User: The target is kinesin light chain from Sordariomyceta, possibly just one domain: MLTSIGNLASTFWKQGRWEEAEKLNIRVLEARKTKLGANHPDTLVSMGNLASTYRIQGRWKEAEKLEVQALEMSKMKLGTDHPDTLASMNDLAGIYWDSTRFEEAKTLMRHCVQLRGVRLGDKHLDYLSAAKTLARWES

The starting nanobody, numbered sequentially along its chain, is: EVQLVESGGGLVQAGGSLGLSCSASGLISSDSIFGWYRQAPGKQREFVARIWNPPSIGYADTVKGRFTISRDNAKNTVYLQMNSLKPEDTAVYYCSSIQDGGQFYWGQGTLVTVSS

Co-folded model of the target and the binder:
């Protein structure tokens, strides 16, 4: 049930029906908080999905609130250098950049790039993507 | 990598019209989402308009009915026609491209000043 609603939200998101995607993502997030708990990996994925929907709508403060919550839970549950924690860090840096908080974005992305380099190596696609983004921001 | 270059900004009287364009180059697909955002002095960057394929178009409430977004895929160009301009529309206007996974690419911006 919840996975099917989440898939529909993703479909709406891709179709540009972002308000409809938002409503479905809120339902999934609240249900997962209740059923699985606030720090369950699936709940953290739902936080990220809702944050992405707010981000594409230009609702920077709402996106940041969720992504900060997801990042903090991921640090506690999985550790500060876990790939999922680094993905959340990367996404939060993007929200800062998009809302013109450039120095906060660069500081966080530098940390993400450093940790991805150590954890994944300098040939990994996730490392290369973050490094390219940082280079663009610093140019 | 996507590169975006805005043009068409300038000074215009309240009630007037101005057309902006955004040339996109690099890795561009028909599924790319393009948008216009603006930033007034001392404000956060805010959504103005968005266009996706198929023809999904969205506008901020503050510009609905006055602004029109369009795209020419053959030229990789996105347009923003701004009519009935108000002084509160004064801002730097940014073109954006939004890739899969929510990654934004931004242009350098073009200044629009609407005098009373």
């Amino acid at each position: 049930m919840l996975t099917s609603i989440g898939n529909l939200a993703s479909t709406f998101w891709k179709q540009g029906r972002w308000e409809e995607a938002e409503k479905l993502n809120i339902r999934v997030l609240e249900a997962r908080k209740t059923k699985l708990g606030a720090n369950h990996p699936d709940t953290l994925v739902s936080m990220g999905n809702l944050a992405s929907t707010y981000r594409i709508q230009g609702r920077w403060k709402e996106a940041e609130k969720l992504e900060v919550q997801a990042l903090e839970m991921s640090k506690m549950k999985l550790g500060t250098d876990h790939p999922d924690t680094l993905a959340s860090m990367n996404d939060l840096a993007g929200i800062y950049w998009d809302s013109t908080r450039f120095e906060e974005a660069k500081t966080l992305m530098r940390h993400c790039v450093q940790l991805r380099g150590v954890r994944l190596g300098d040939k990994h696609l996730d490392y290369l993507s973050a490094a390219k983004t940082l280079a663009r921001w610093e140019s | 990598e996507v590169q975006l270059v805005e043009s068409g900004g300038g000074l215009v009287q309240a009630g007037g019209s101005l057309g902006l364009s955004c040339s996109a180059s690099g890795l561009i697909s028909s599924d790319s989402i393009f948008g216009w955002y603006r930033q007034a002095p001392g404000k956060q960057r805010e959504f103005v308009a968005r266009i996706w394929n198929p023809p999904s178009i969205g506008y901020a409430d503050t510009v609905k009915g006055r602004f029109t977004i369009s795209r020419d895929n053959a030229k990789n160009t996105v347009y923003l026609q701004m009519n009935s301009l108000k002084p509160e529309d004064t801002a730097v206007y940014y073109c954006s491209s939004i890739q899969d996974g929510g990654q934004f690419y931004w242009g350098q911006g073009t200044l629009v000043t609407v005098s009373s």

Model: All structures and binding changes here are computed predictions, not laboratory measurements.

User: Is W52L something I'd regret ordering, binding-wise?

Model: No, predicted binding improves. The starting design has no reliable pose, whereas Leu52 in CDR2 rests against the target's Gln15 and Gly16. A smaller hydrophobic side chain may fit there more easily. This mutant becomes the parent sequence.

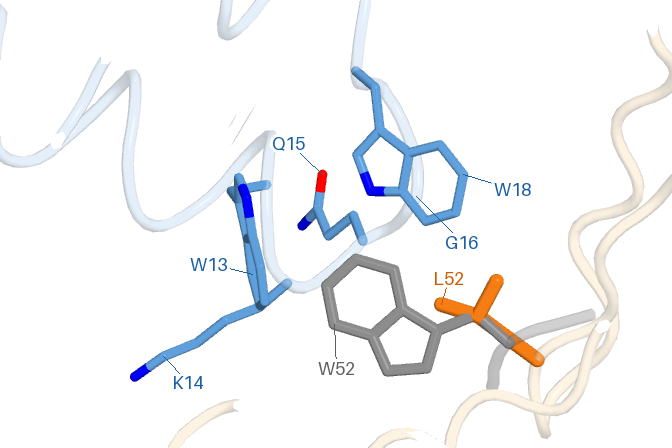
W52L near target Gln15 and Gly16, with the old side chain gray, the new one orange and target residues blue. Only one of the repeated predictions is pictured each time, with dashes for its possible hydrogen bonds; the text follows the consensus of the predictions, so the two can differ.

User: Is binding preserved in the Y105H mutant?

Model: Yes, essentially preserved in the prediction. Tyr105 in CDR3 lies against target Arg136, which the smaller histidine only grazes. That contact seems to tolerate some loosening. The parent keeps tyrosine.

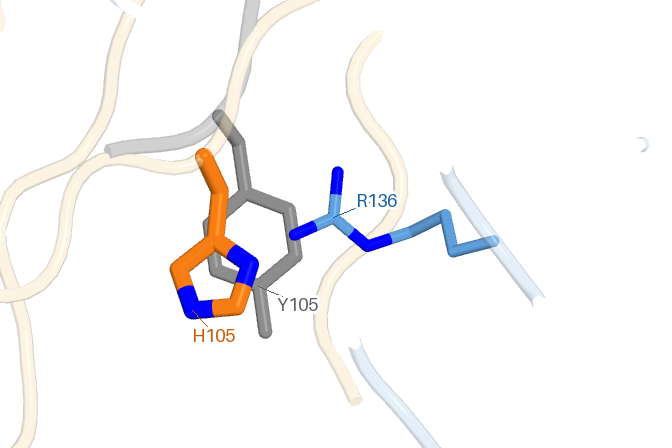
Y105H beside target Arg136.

User: Is the G102L version a better binder than the parent sequence?

Model: Yes, it's predicted to be better. Gly102 in CDR3 just brushes target Trp13, while leucine packs against the target's Trp13, Ser52, Arg55 and Ile56, plausibly covering nonpolar surface that glycine leaves bare. Framework Arg45 also gains contact with target Thr100. The swap is kept.

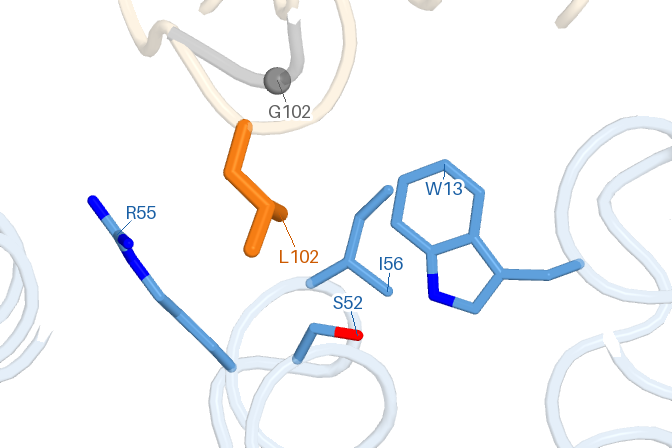
G102L among target Trp13, Ser52, Arg55 and Ile56.

User: Imagine a mutant differing from the parent only by I28V/G58K/L102F. How would its affinity compare?

Model: Its predicted affinity is lower. Lys58 in CDR2 forms a salt bridge with target Glu19, but Phe102 retains only Trp13 of leucine's partners, and binder Ser56 loses a hydrogen bond to the target's Gln15 backbone. Neither residue at CDR1 position 28 makes steady contact. The losses may outweigh the bridge, and the parent stands.

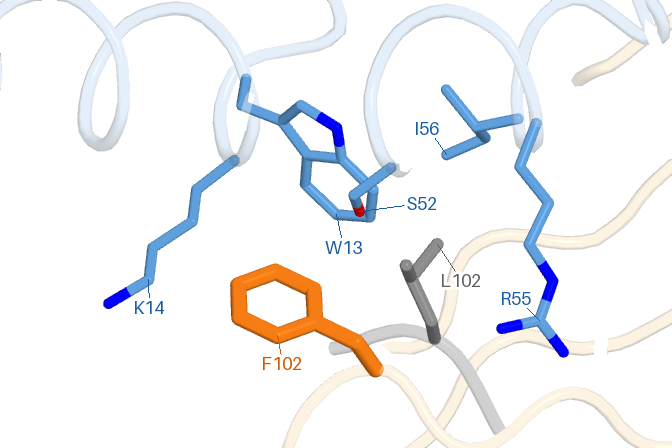
L102F with target Trp13, Ser52, Arg55 and Ile56.

User: Say whether I28V alone raises binding.

Model: It doesn't; computed binding is flat. Neither isoleucine nor valine engages the target, so this swap probably didn't cause the previous decline. The parent is unchanged.

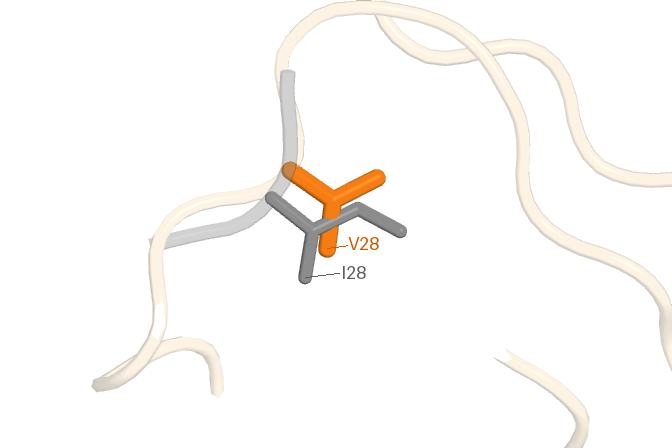
I28V, with no target residue close enough to draw.

User: Tell me plainly whether F104K helps or harms binding.

Model: It harms predicted binding badly. Phe104 in CDR3 sits against the target's Arg55, Ile56 and Asp98, and with lysine the model finds no reliable pose. A flexible, charged chain presumably cannot replace the ring's packing, even with an aspartate nearby. Phenylalanine stays.

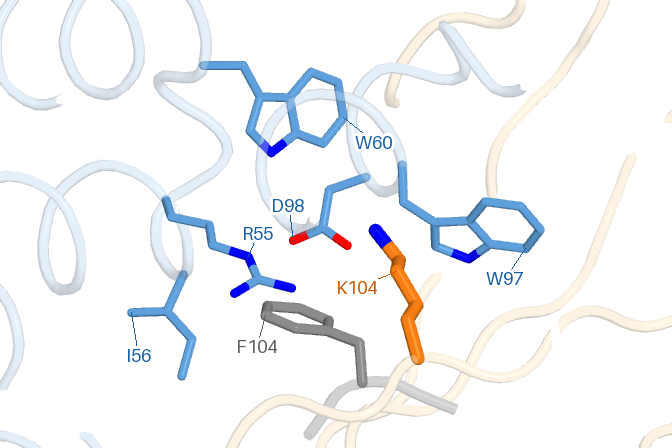
F104K near target Arg55, Ile56 and Asp98.

User: Would I regret ordering L102F/Q103E?

Model: Probably; predicted binding gets worse. Phe102 again holds only target Trp13. Next to it, Gln103 skims the target's Ser129, Thr133 and Arg136, while glutamate finds no lasting partner. Both positions lose contact, so neither can be blamed alone, and the pair is dropped.

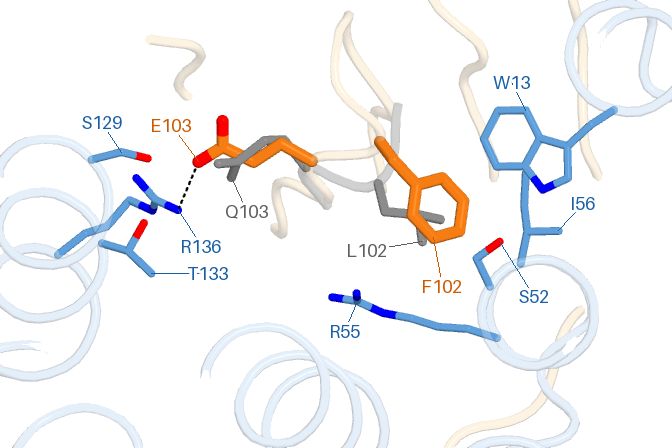
L102F/Q103E with target Trp13, Ile56, Thr133 and Arg136.

User: Does the I28V/P55E/G58K mutant preserve binding?

Model: Binding is predicted to be preserved and improved. Binder Gly58 has no steady contact, but lysine lays its chain against target Trp18 and pairs its charge with Glu19. That is a plausible source of the gain, though not isolated from Val28 and CDR2's Glu55, both without contacts.

Framework Trp106 also gains target Trp60. The costs are the hydrogen bonds from binder Arg45 and Arg50 to the target backbone at Asp98 and Gly16, respectively, and Leu52's contact with Gly16. This is the new parent.

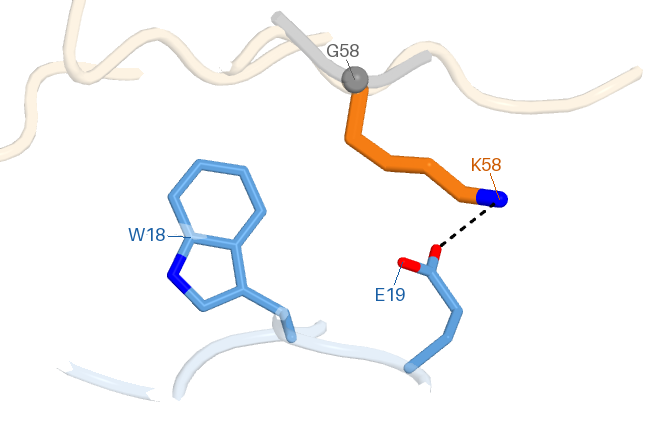
G58K beside target Trp18 and Glu19.

User: Does F34L/Q99T/L102F/Q103E make a better binder than that parent?

Model: Yes, the prediction favors it, and all four swaps are carried forward. In this parent, Leu102 only grazes target Ile56, so there is less to lose. Phe102 packs against target Lys14, and Glu103 turns glutamine's glancing contacts into a salt bridge with target Arg136. Positions 34 in CDR1 and 99 in CDR3 make no steady contact before or after.

The same L102F/Q103E pair fared worse earlier, so its effect appears to depend on the surrounding sequence.

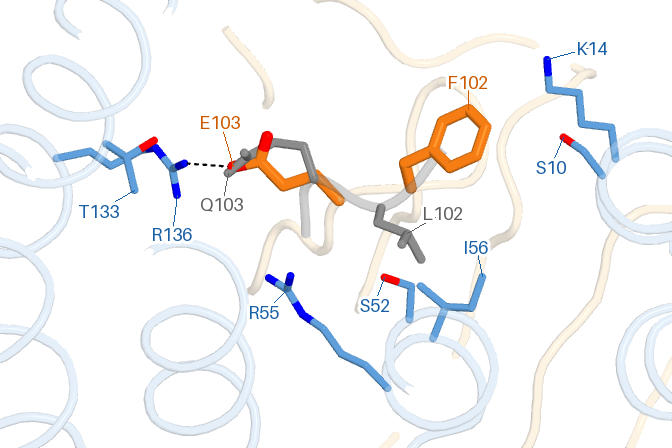
L102F/Q103E with target Lys14, Ile56 and Arg136.

User: Suppose the only difference from the parent is S32T/G101S. How does affinity compare?

Model: Predicted affinity is higher, though the contacts don't explain why. Position 32 in CDR1 stays clear of the target, and Ser101 in CDR3 merely brushes target Thr3. Binder Leu52 and Ser56 actually lose packing against target Trp18 and Gly16, respectively. This mutant becomes the parent.

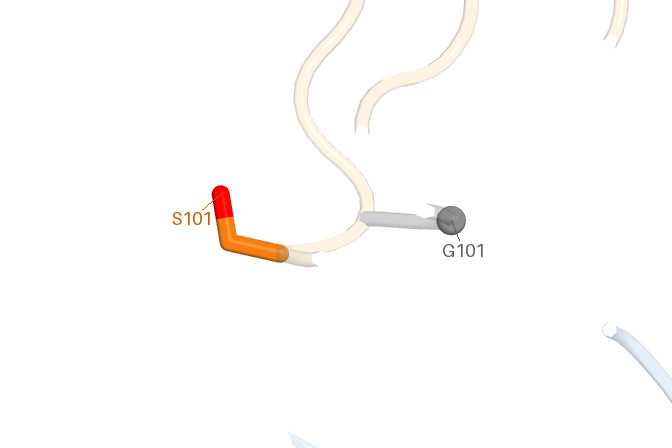
G101S, with the old binder laid onto the new pose and no target residue close enough to draw.

User: Say whether S101I/F102G/E103D raises binding.

Model: It doesn't; predicted binding falls sharply. In the current parent, Phe102 packs against the target's Ser10, Trp13, Lys14 and Ile56, whereas glycine leaves only faint contacts. Ile101 and Asp103 lose light touches on target Thr3 and Thr133.

Binder Glu1 gains a salt bridge to target Lys132, and framework Tyr37 trades packing against target Gly58 for a hydrogen bond to the Ile56 backbone. These apparently cannot make up for the lost packing, so the parent stays.

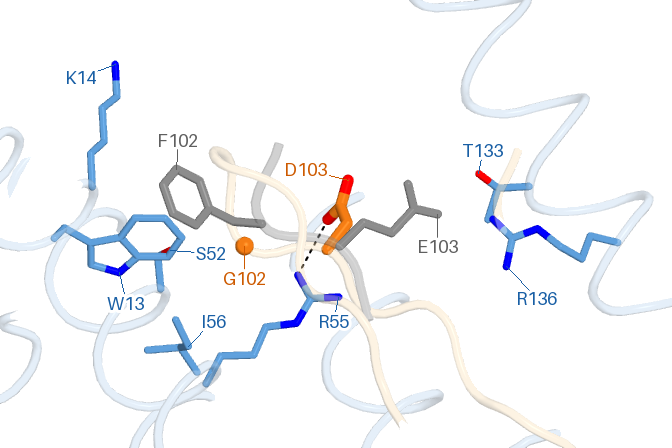
F102G/E103D with target Trp13, Lys14, Ile56 and Thr133.

User: Plainly, does S56G/K58G/F104L help or harm?

Model: It harms modelled binding severely. Binder Gly58 loses the salt bridge to target Glu19 and most contact with Trp18. Leu104 keeps target Asp98 but not Ile56 or Trp60. CDR2's Ser56 had only light contacts to give up. Binder Ile33 and Trp106 also lose target Trp13 and Trp60, respectively. Trimming several side chains seems to loosen the interface broadly, and none of the swaps is kept.

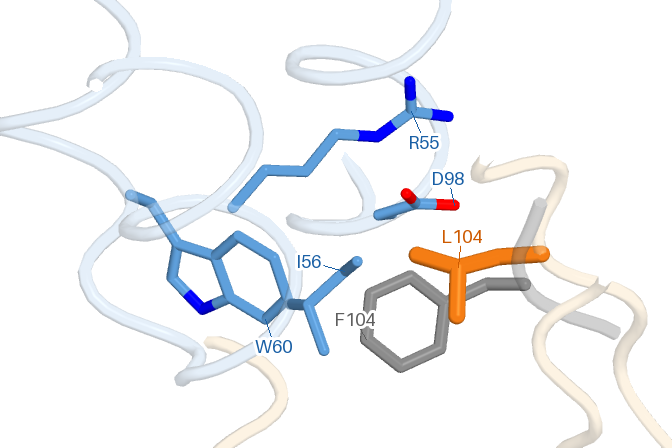
F104L with target Ile56, Trp60 and Asp98.

User: Is I33D/F102L/E103A an order I'd regret?

Model: Probably; predicted binding is far worse. Ile33 in CDR1 packs against the target's Trp13 and Trp18, and aspartate, poorly suited to those rings, holds neither. Leu102 retains only Trp13, Ala103 makes no steady contact, and binder Phe104 loses target Trp60. Reduced hydrophobic packing is a likely cause, though no single swap is isolated. The parent stands.

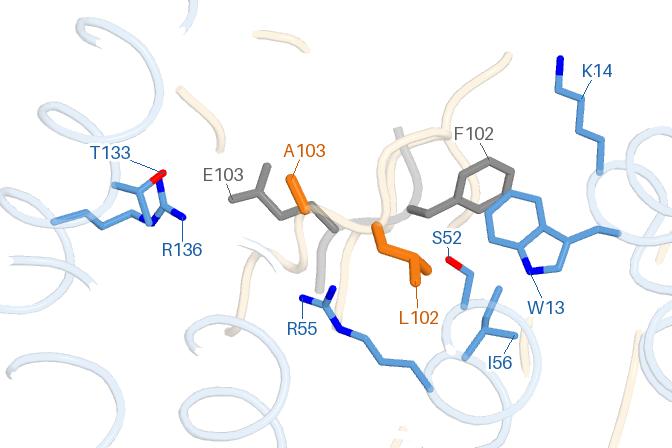
F102L/E103A with target Trp13, Lys14, Ile56 and Thr133.

User: Is binding preserved with F104W?

Model: No, it's greatly reduced in the prediction. Tryptophan keeps target Ile56 and Asp98 but touches Arg55 in place of Trp60. Framework Gln44 also loses Trp60, and binder Arg45 loses its hydrogen bond to the Asp98 backbone, which the parent has regained. Together with the lysine and leucine results, this suggests the site needs phenylalanine's particular size and shape, so it stays.

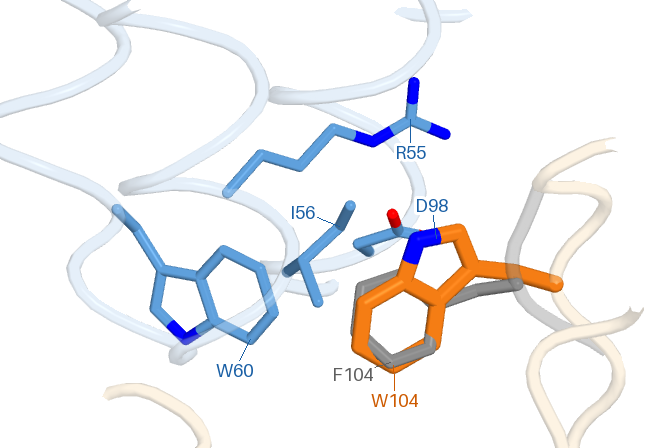
F104W with target Arg55, Ile56, Trp60 and Asp98.

User: Is the I33L/I57L/S101A/F102I version a better binder than the parent?

Model: No, it's predicted to be poorer and is set aside. Leu33 keeps target Trp18 but exchanges Trp13 for Ile56. Ile102 reaches target Ser52 and Ile56 while losing Ser10, Trp13 and Lys14. CDR2 position 57 grazes Trp18 either way, and Ala101 leaves target Thr3. Both 33 and 102 thus release Trp13, which may explain why these conservative swaps fall short.

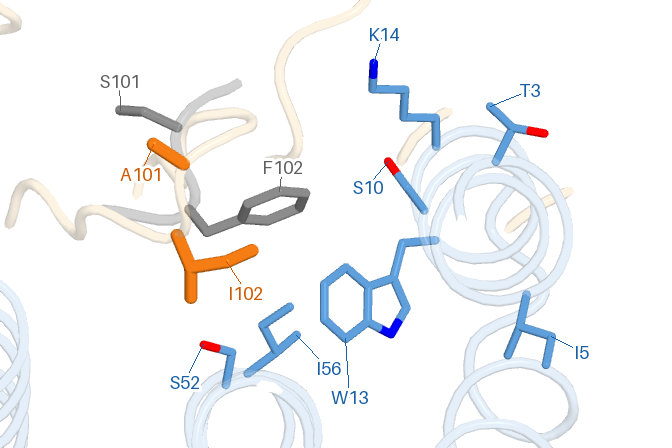
F102I/S101A with target Thr3, Trp13, Ser52 and Ile56.

User: Imagine changing only R50K. How would affinity compare?

Model: Computed affinity is lower. Both side chains at this CDR2 position pack against target Trp18, but with lysine, binder Phe102 loses target Lys14. Arginine's flat guanidinium group may support the arrangement better, although the contacts don't show how. Arginine stays.

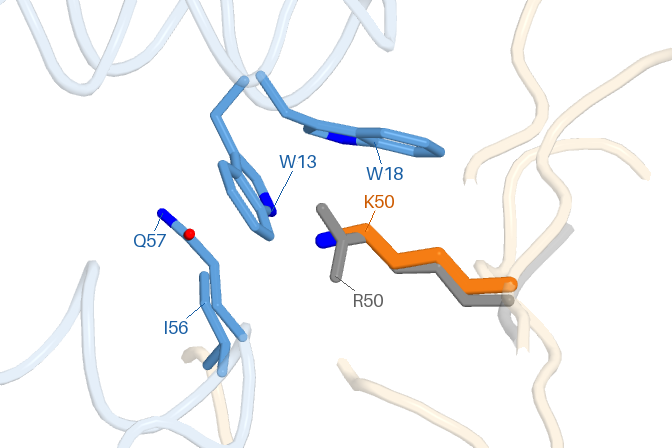
R50K near target Trp13 and Trp18.

User: Say whether I33Y/R50K/I57L/F102P raises binding.

Model: It doesn't; it lowers predicted binding greatly. Tyr33 keeps target Trp18 but exchanges Trp13 for Gly16, and Pro102 holds only Trp13. Lys50, already unfavorable alone, stays against Trp18, while Leu57 and the unchanged Lys58 lose it. Packing thins around both target tryptophans, probably through several swaps together. The parent is retained.

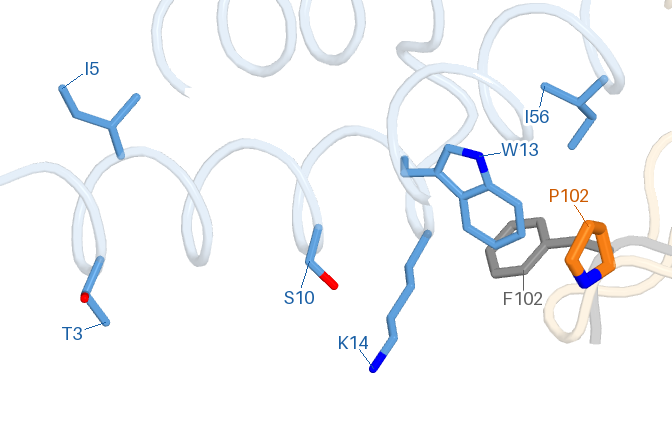
F102P with target Ser10, Trp13, Lys14 and Ile56.

User: Which design comes out best, and what does this target want?

Model: The best is the parent established by S32T/G101S, with a confidently modelled interface and far better predicted binding than the start. It carries I28V/S32T/F34L/W52L/P55E/G58K/Q99T/G101S/G102F/Q103E: EVQLVESGGGLVQAGGSLGLSCSASGLVSSDTILGWYRQAPGKQREFVARILNPESIKYADTVKGRFTISRDNAKNTVYLQMNSLKPEDTAVYYCSSITDSFEFYWGQGTLVTVSS

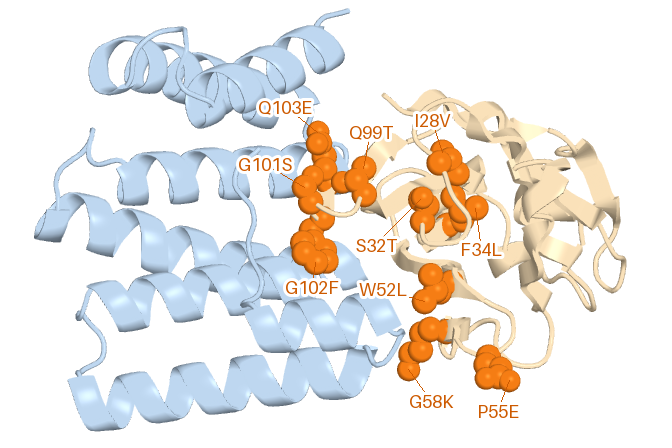
The final complex, with the target pale blue, the binder pale orange and side chains differing from the start as orange spheres.

The predictions favor closely fitted hydrophobic side chains across a mostly helical target surface. In CDR3, Phe104 against target Ile56, Trp60 and Asp98 looks especially demanding. Position 102 benefits from hydrophobic bulk near target Trp13 and Ile56, with leucine favored early and phenylalanine in the final context. Binder Ile98 adds packing against Ile56, while Tyr105, beside target Arg136, tolerates histidine.

In the other loops, the predictions favor Ile33 against target Trp13 and Trp18, Arg50 against Trp18, Leu52 against Gln15, and Lys58 reaching past Trp18 to pair with Glu19. The framework participates too: binder Tyr37, Gln44, Arg45 and Trp106 gather around target Trp60, with hydrogen bonds from Arg45 and Trp106 to target Asp98 and from Gln39 to target Thr100.

They argue against replacing binder Phe104 or Arg50 and, on evidence from combined swaps, against shrinking Phe102, removing Lys58 or putting a charge at position 33. Above all, avoid trading away packing for a new salt bridge or hydrogen bond, since several mutants gain one and are still predicted to bind worse.